Computational notebook: a minibinder against a bacterial DUF86 domain protein

A proline stood out at this site, because it lay in a loop while nearly all the target residues around it belonged to helices. The target was a DUF86 domain-containing protein from Bacteria, and the binder was a minibinder of 70 residues. Every structure and every verdict on binding in this notebook was computed, and none was measured at the bench. Each round changed one or two residues in the current lead, and the result was compared with that lead.

Target sequence: MRDYKLYLSDILESAKKILDYTKNITYDEFMLDSKTIDAVVRNLEIIGEAANKIPEKITALYPEIPWRSMIGMRNLLVHEYFGVSIKIIWETIKRDIPDLIKKIENINL

Starting design: DESEDEFWARVRREAIAEGRELAAEKTSPDAEEIKAELLEIIDKLERNPNNFMQFDLAHLLSLIRALEAQ

In the starting model, helix 1 and helix 3 of the binder supplied most of the interface. Phe55 on helix 3 sat among the target's Pro66, Met70, Met73, Ile97 and Leu100, while Trp8 on helix 1 lay against the target's Lys87, Ile88 and Glu91.

Round 1 tested the substitution M53Q, in the loop just before helix 3. For the M53Q variant, the predicted strength of binding persisted, and the current lead stayed as it was. Met53 had touched the target's Pro66 and Asp96, and Gln53 kept both contacts. Glutamine is similar in size and carries no charge, which probably explains the small effect.

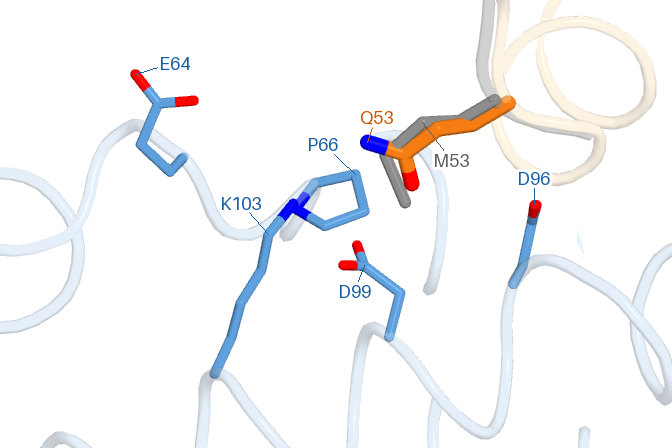
Close-up of M53Q, old side chain gray and new one orange, with the target's Pro66, Asp96 and Lys103 among the residues in blue. These views use one predicted model apiece and draw its polar contacts as dashes; the description keeps to bonds found in a majority of the models.

Round 2 returned to the same loop position with M53E. The M53E variant showed poorer predicted binding and was not carried forward. The contacts of Met53 with the target's Pro66 and Asp96 gave way to a Glu53 that the model could not place reliably. A negative charge near the target's acidic Asp96 was probably unwelcome.

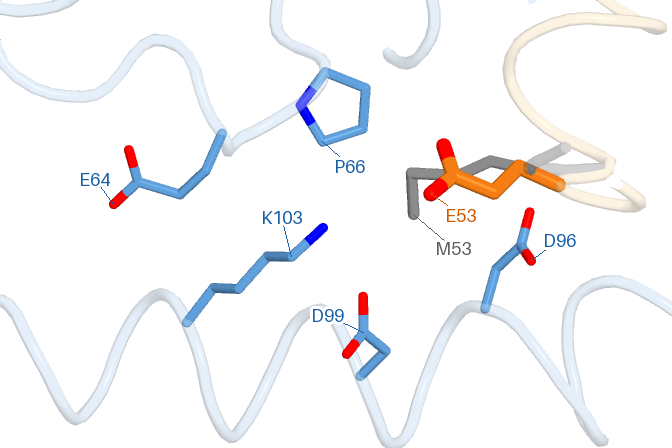
Close-up of M53E, with the target's Glu64, Pro66, Asp96 and Asp99 among the residues drawn.

Round 3 combined F55N and L61F, both on helix 3. Together they likely made the binder, relative to the current lead, a far looser binder by prediction, and the lead was kept. Phe55 had been surrounded by largely nonpolar target residues, and Leu61 had lain close to the target's Leu76, Val84 and Ile88. Neither new side chain was placed with confidence. Small, polar asparagine suited that nonpolar setting poorly, but the round could not divide the loss between the two substitutions.

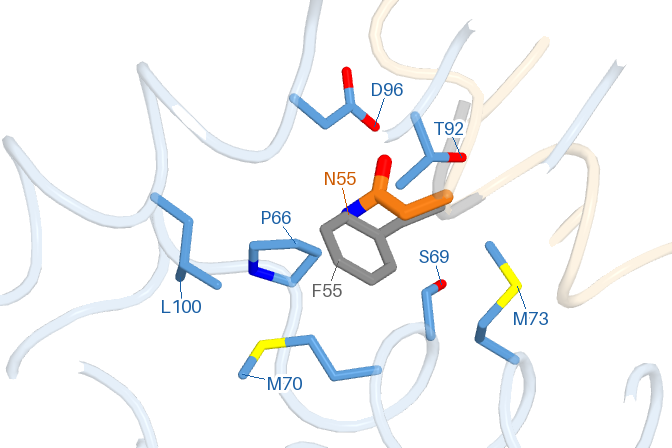
Close-up of F55N, laid onto the earlier design's pose, with the target's Pro66, Met70, Met73 and Leu100 among the residues drawn.

Round 4 tested D5A on helix 1. For the D5A variant, the predicted strength of binding persisted, and the lead did not change. Asp5 had formed a salt bridge with the target's Arg95, and Ala5 made no lasting contact. The backbone of the binder's Phe52 gained a hydrogen bond to Arg95, while the binder's Glu40 lost its salt bridge with the target's Arg68. The new bond may have offset some of the loss.

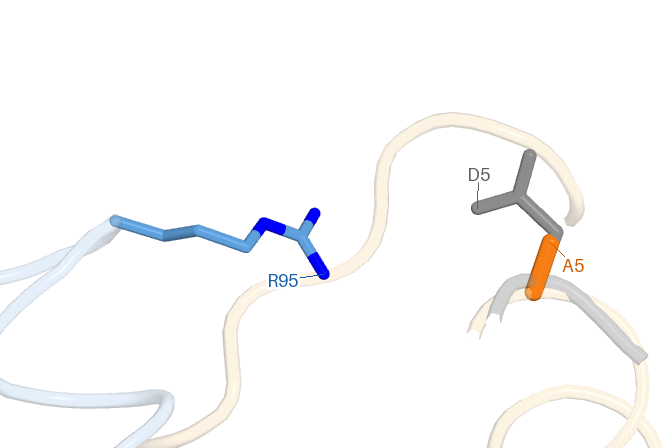
Close-up of D5A, with the target's Arg95 drawn.

Round 5 tested Q54V, at the start of helix 3. The Q54V variant showed better predicted binding and became the current lead. Gln54 had touched the target's Glu91 and Thr92. Val54 kept those contacts, added Arg95 and Asp96, and retained the backbone hydrogen bond to Asp96. The wider nonpolar contact probably helped. Phe52's backbone again bonded to Arg95, and Glu40 again lost its salt bridge with Arg68.

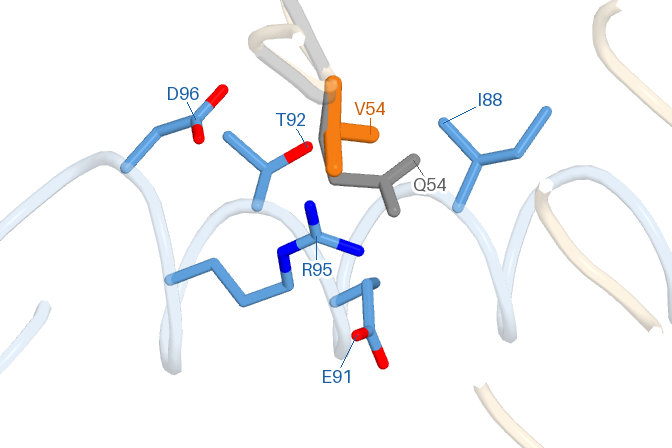
Close-up of Q54V, with the target's Glu91, Thr92, Arg95 and Asp96 among the residues drawn.

Round 6 tested F7Y on helix 1. F7Y likely made the binder, relative to the current lead, a tighter binder by prediction, and it was carried forward. Phe7 had rested on the target's Lys87, and Tyr7 did the same. The aromatic ring was preserved and a hydroxyl added, but the listed contacts did not show why that helped.

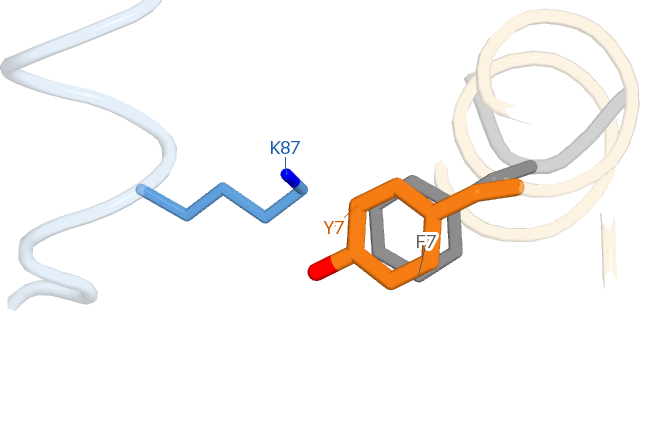
Close-up of F7Y, with the target's Lys87 drawn.

Round 7 combined F55N and H59D on helix 3. For this double variant, the predicted strength of binding shrank greatly, and the lead stayed. Phe55 had filled the nonpolar part of the site, while His59 had touched the target's Arg68, Ser69 and Gly72 and hydrogen-bonded to Ser69. Neither replacement could be placed with confidence. Losing the large nonpolar ring was a likely contributor, though the pair was not separated.

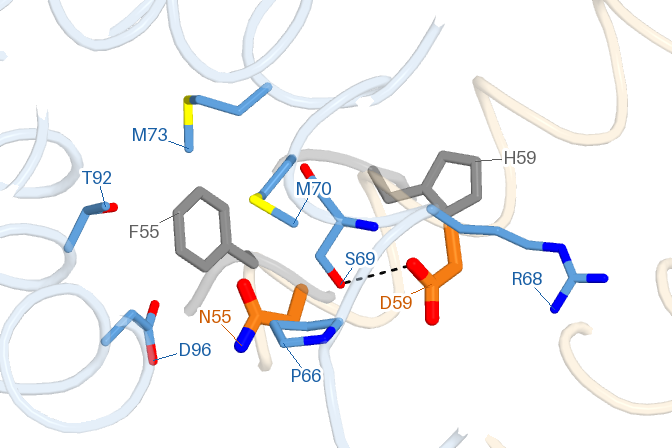
Close-up of F55N and H59D, with the target's Arg68, Ser69, Met70 and Met73 among the residues drawn.

Round 8 combined R12L and A17E, both on helix 1. The double variant showed better predicted binding and became the current lead. None of the four side chains, old or new, had a steady contact with the target. The interface therefore offered no explanation, and the gain could not be assigned to either substitution.

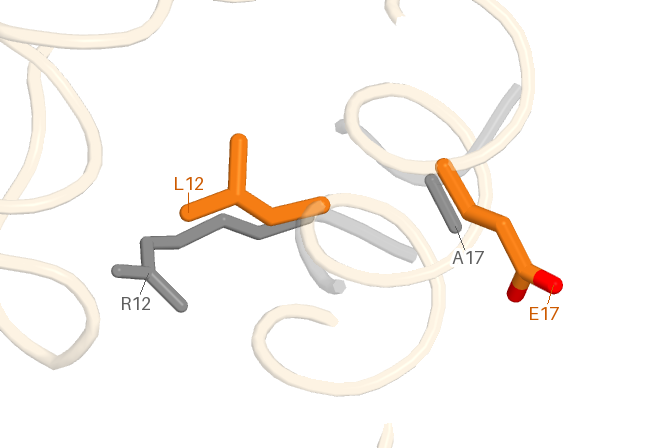
Close-up of R12L and A17E, with no target residue close enough to be drawn.

Round 9 combined V54I and F55L on helix 3. The pair likely made the binder, relative to the current lead, neither tighter nor looser by prediction, and the lead stayed. Ile54 kept the target's Glu91, Thr92 and Arg95. Leu55 kept Met70, Met73, Thr92 and Asp96 but lost Leu44, Pro66, Ser69, Ile97 and Leu100. Both backbone hydrogen bonds to Asp96 survived. Keeping both side chains nonpolar may have limited the damage.

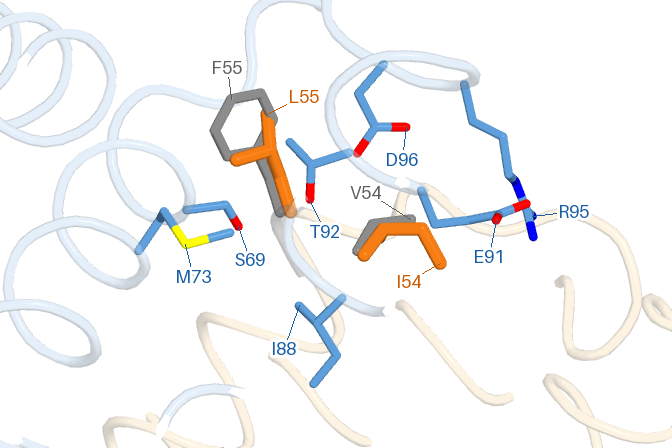
Close-up of V54I and F55L, with the target's Met73, Glu91, Thr92 and Asp96 among the residues drawn.

Round 10 tested E37Y on helix 2. For the E37Y variant, the predicted strength of binding shrank, and the lead was retained. In the lead, Glu37 formed a salt bridge with the target's Arg68. Tyr37 kept only a marginal contact there. Loss of the opposite charge probably accounted for the drop.

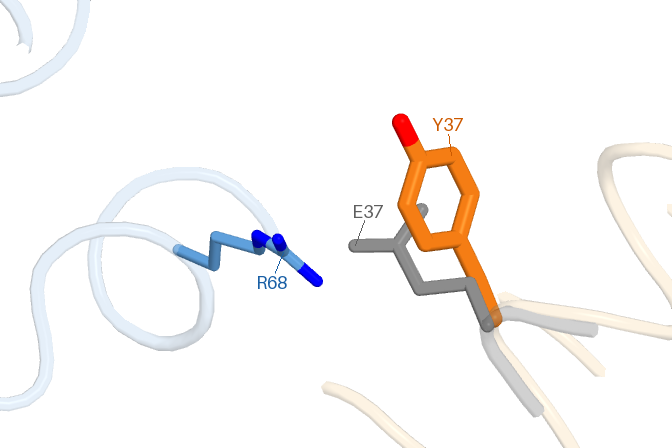
Close-up of E37Y, with the target's Arg68 drawn.

Round 11 tested Y7K on helix 1. The Y7K variant showed far poorer predicted binding and was set aside. Tyr7 had lain against the target's Lys87, whereas Lys7 held no lasting contact. The binder's Ser62 also lost its contact with the target's Gly72. Two positive charges near each other, with no aromatic ring between them, were a likely reason.

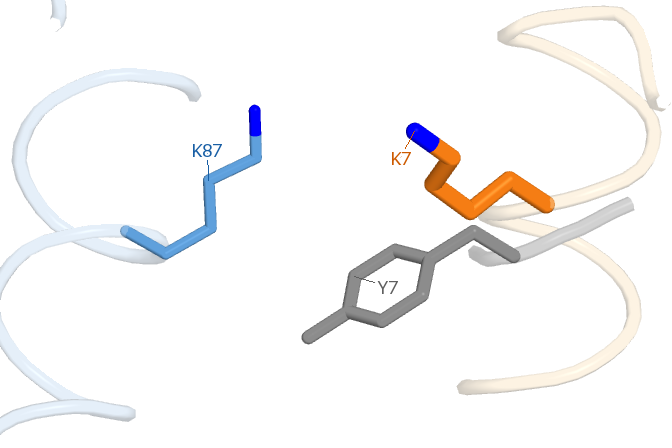
Close-up of Y7K, with the target's Lys87 drawn.

Round 12 combined F55Y and A58E on helix 3. The pair likely made the binder, relative to the current lead, a far looser binder by prediction, and the lead did not move. Phe55 had occupied its broad nonpolar setting, and Ala58 had touched the target's Met73. Neither new residue had a trustworthy placement. A charged glutamate beside methionine was probably unfavorable, but the share due to F55Y remained unknown.

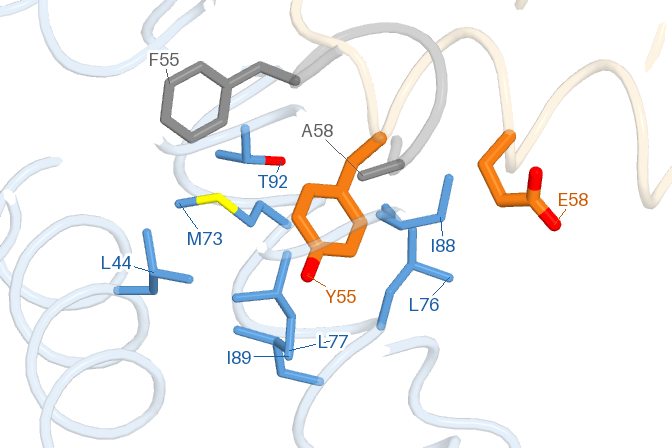
Close-up of F55Y and A58E, with the target's Leu44, Met73, Leu76 and Thr92 among the residues drawn.

Round 13 tested F52M, in the loop before helix 3. For the F52M variant, the predicted strength of binding shrank, and the lead was kept. The backbone hydrogen bond to the target's Arg95 was present both before and after. The contacts therefore did not explain the result, though losing the aromatic ring may have mattered.

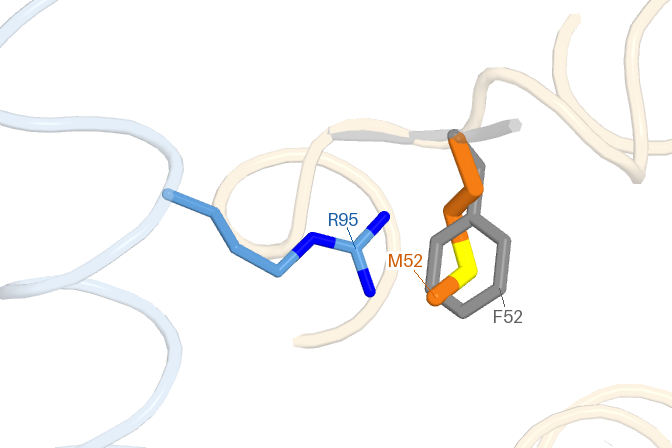
Close-up of F52M, with the target's Arg95 drawn.

Round 14 combined A58V and H59K on helix 3. The double variant showed far poorer predicted binding and was not adopted. Val58 still touched the target's Met73, and Lys59 kept Arg68 and Ser69 but lost Gly72. Elsewhere, the binder's Phe55 lost Met73 and Ile97, and Met53 exchanged Pro66 for Asp96. Phe55's reduced nonpolar contact may have contributed, but the two substitutions could not be separated.

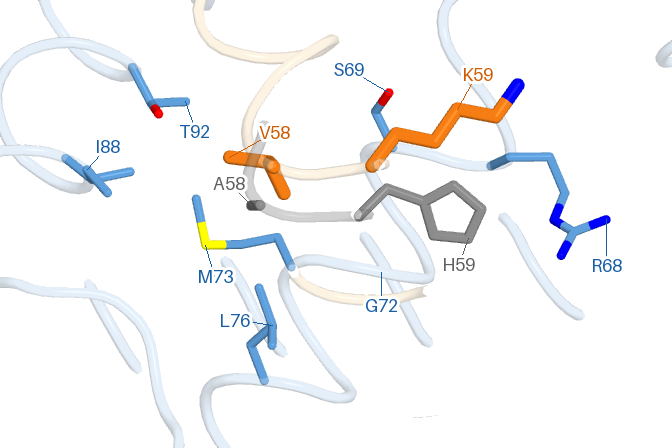
Close-up of A58V and H59K, with the target's Arg68, Ser69, Gly72 and Met73 among the residues drawn.

Round 15 tested L61F alone on helix 3. L61F likely made the binder, relative to the current lead, a far looser binder by prediction, and the lead stayed. Leu61 had rested on the target's Leu76, and Phe61 could not be placed with confidence. Both side chains are nonpolar, so the larger size of phenylalanine was the more likely problem.

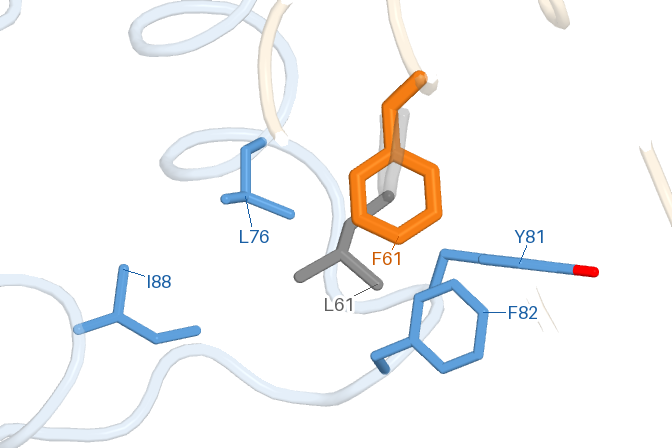
Close-up of L61F, with the target's Leu76, Tyr81, Phe82 and Ile88 drawn.

Round 16 combined E4H and W8N on helix 1. For this pair, the predicted strength of binding shrank, and the lead was retained. Glu4 had formed a salt bridge with the target's Lys87 despite lying near the like-charged Glu91; His4 hydrogen-bonded to both. Trp8 had covered Lys87, Ile88 and Glu91, but Asn8 reached only Glu91. The new polar bonds probably did not repay the lost aromatic surface, although the pair was not separated.

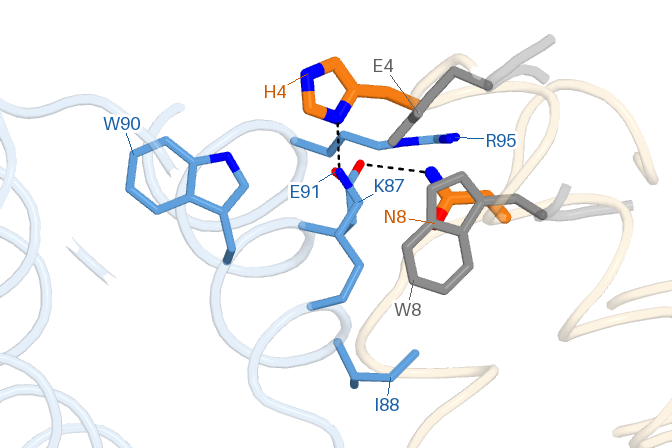
Close-up of E4H and W8N, with the target's Lys87, Ile88, Glu91 and Arg95 among the residues drawn.

Round 17 tested F52Q in the loop before helix 3. The F52Q variant showed far poorer predicted binding, and the lead remained in place. Phe52's backbone hydrogen bond to the target's Arg95 was lost, leaving Gln52 with only slight contact with Arg95 and Asp96. A polar side chain was probably a poor substitute for the aromatic one here.

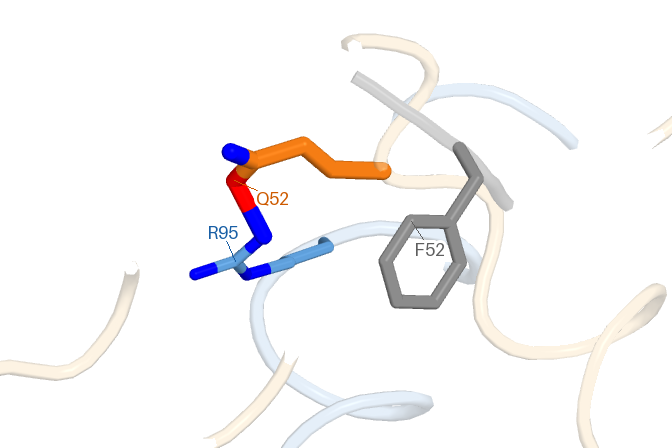
Close-up of F52Q, with the target's Arg95 drawn.

The best design overall was therefore the lead from round 8, carrying F7Y, R12L, A17E and Q54V. It was predicted to bind far better than the starting design.

Final design: DESEDEYWARVLREAIEEGRELAAEKTSPDAEEIKAELLEIIDKLERNPNNFMVFDLAHLLSLIRALEAQ

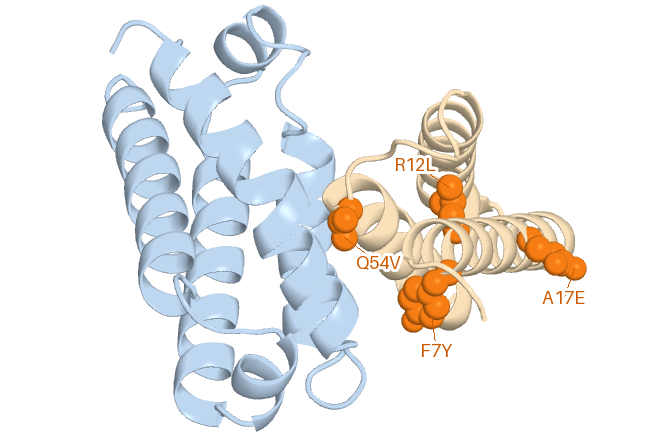
The whole complex, target pale blue and binder pale orange, with the side chains that differ from the start as orange spheres.

Taken together, the predictions favored a nonpolar helix 3 set against the target's helices. Position 55 carried the broadest contact and called for a large nonpolar side chain. Phenylalanine was kept, and leucine held level alongside V54I; asparagine and tyrosine appeared only in failing pairs, so their own costs stayed uncertain. Position 54 favored valine over glutamine. Position 61 favored leucine, with phenylalanine strongly disfavored. At 58 and 59, alanine and histidine remained the safest choices, though every alternative was tested in a pair.

In the loop, position 52 favored phenylalanine over methionine and, more strongly, over glutamine. Position 53 accepted a neutral side chain, methionine or glutamine, but not glutamate near the target's Asp96. On helix 1, position 7 wanted an aromatic residue against the target's Lys87, tyrosine ahead of phenylalanine, and lysine was to be avoided. Glu4 and Trp8 were best kept as a pair, since only their joint replacement was tried. On helix 2, an acid at 37 suited the target's Arg68. Asp5 appeared dispensable in the starting design, and the benefit of R12L with A17E remained real in the predictions but unexplained by contacts.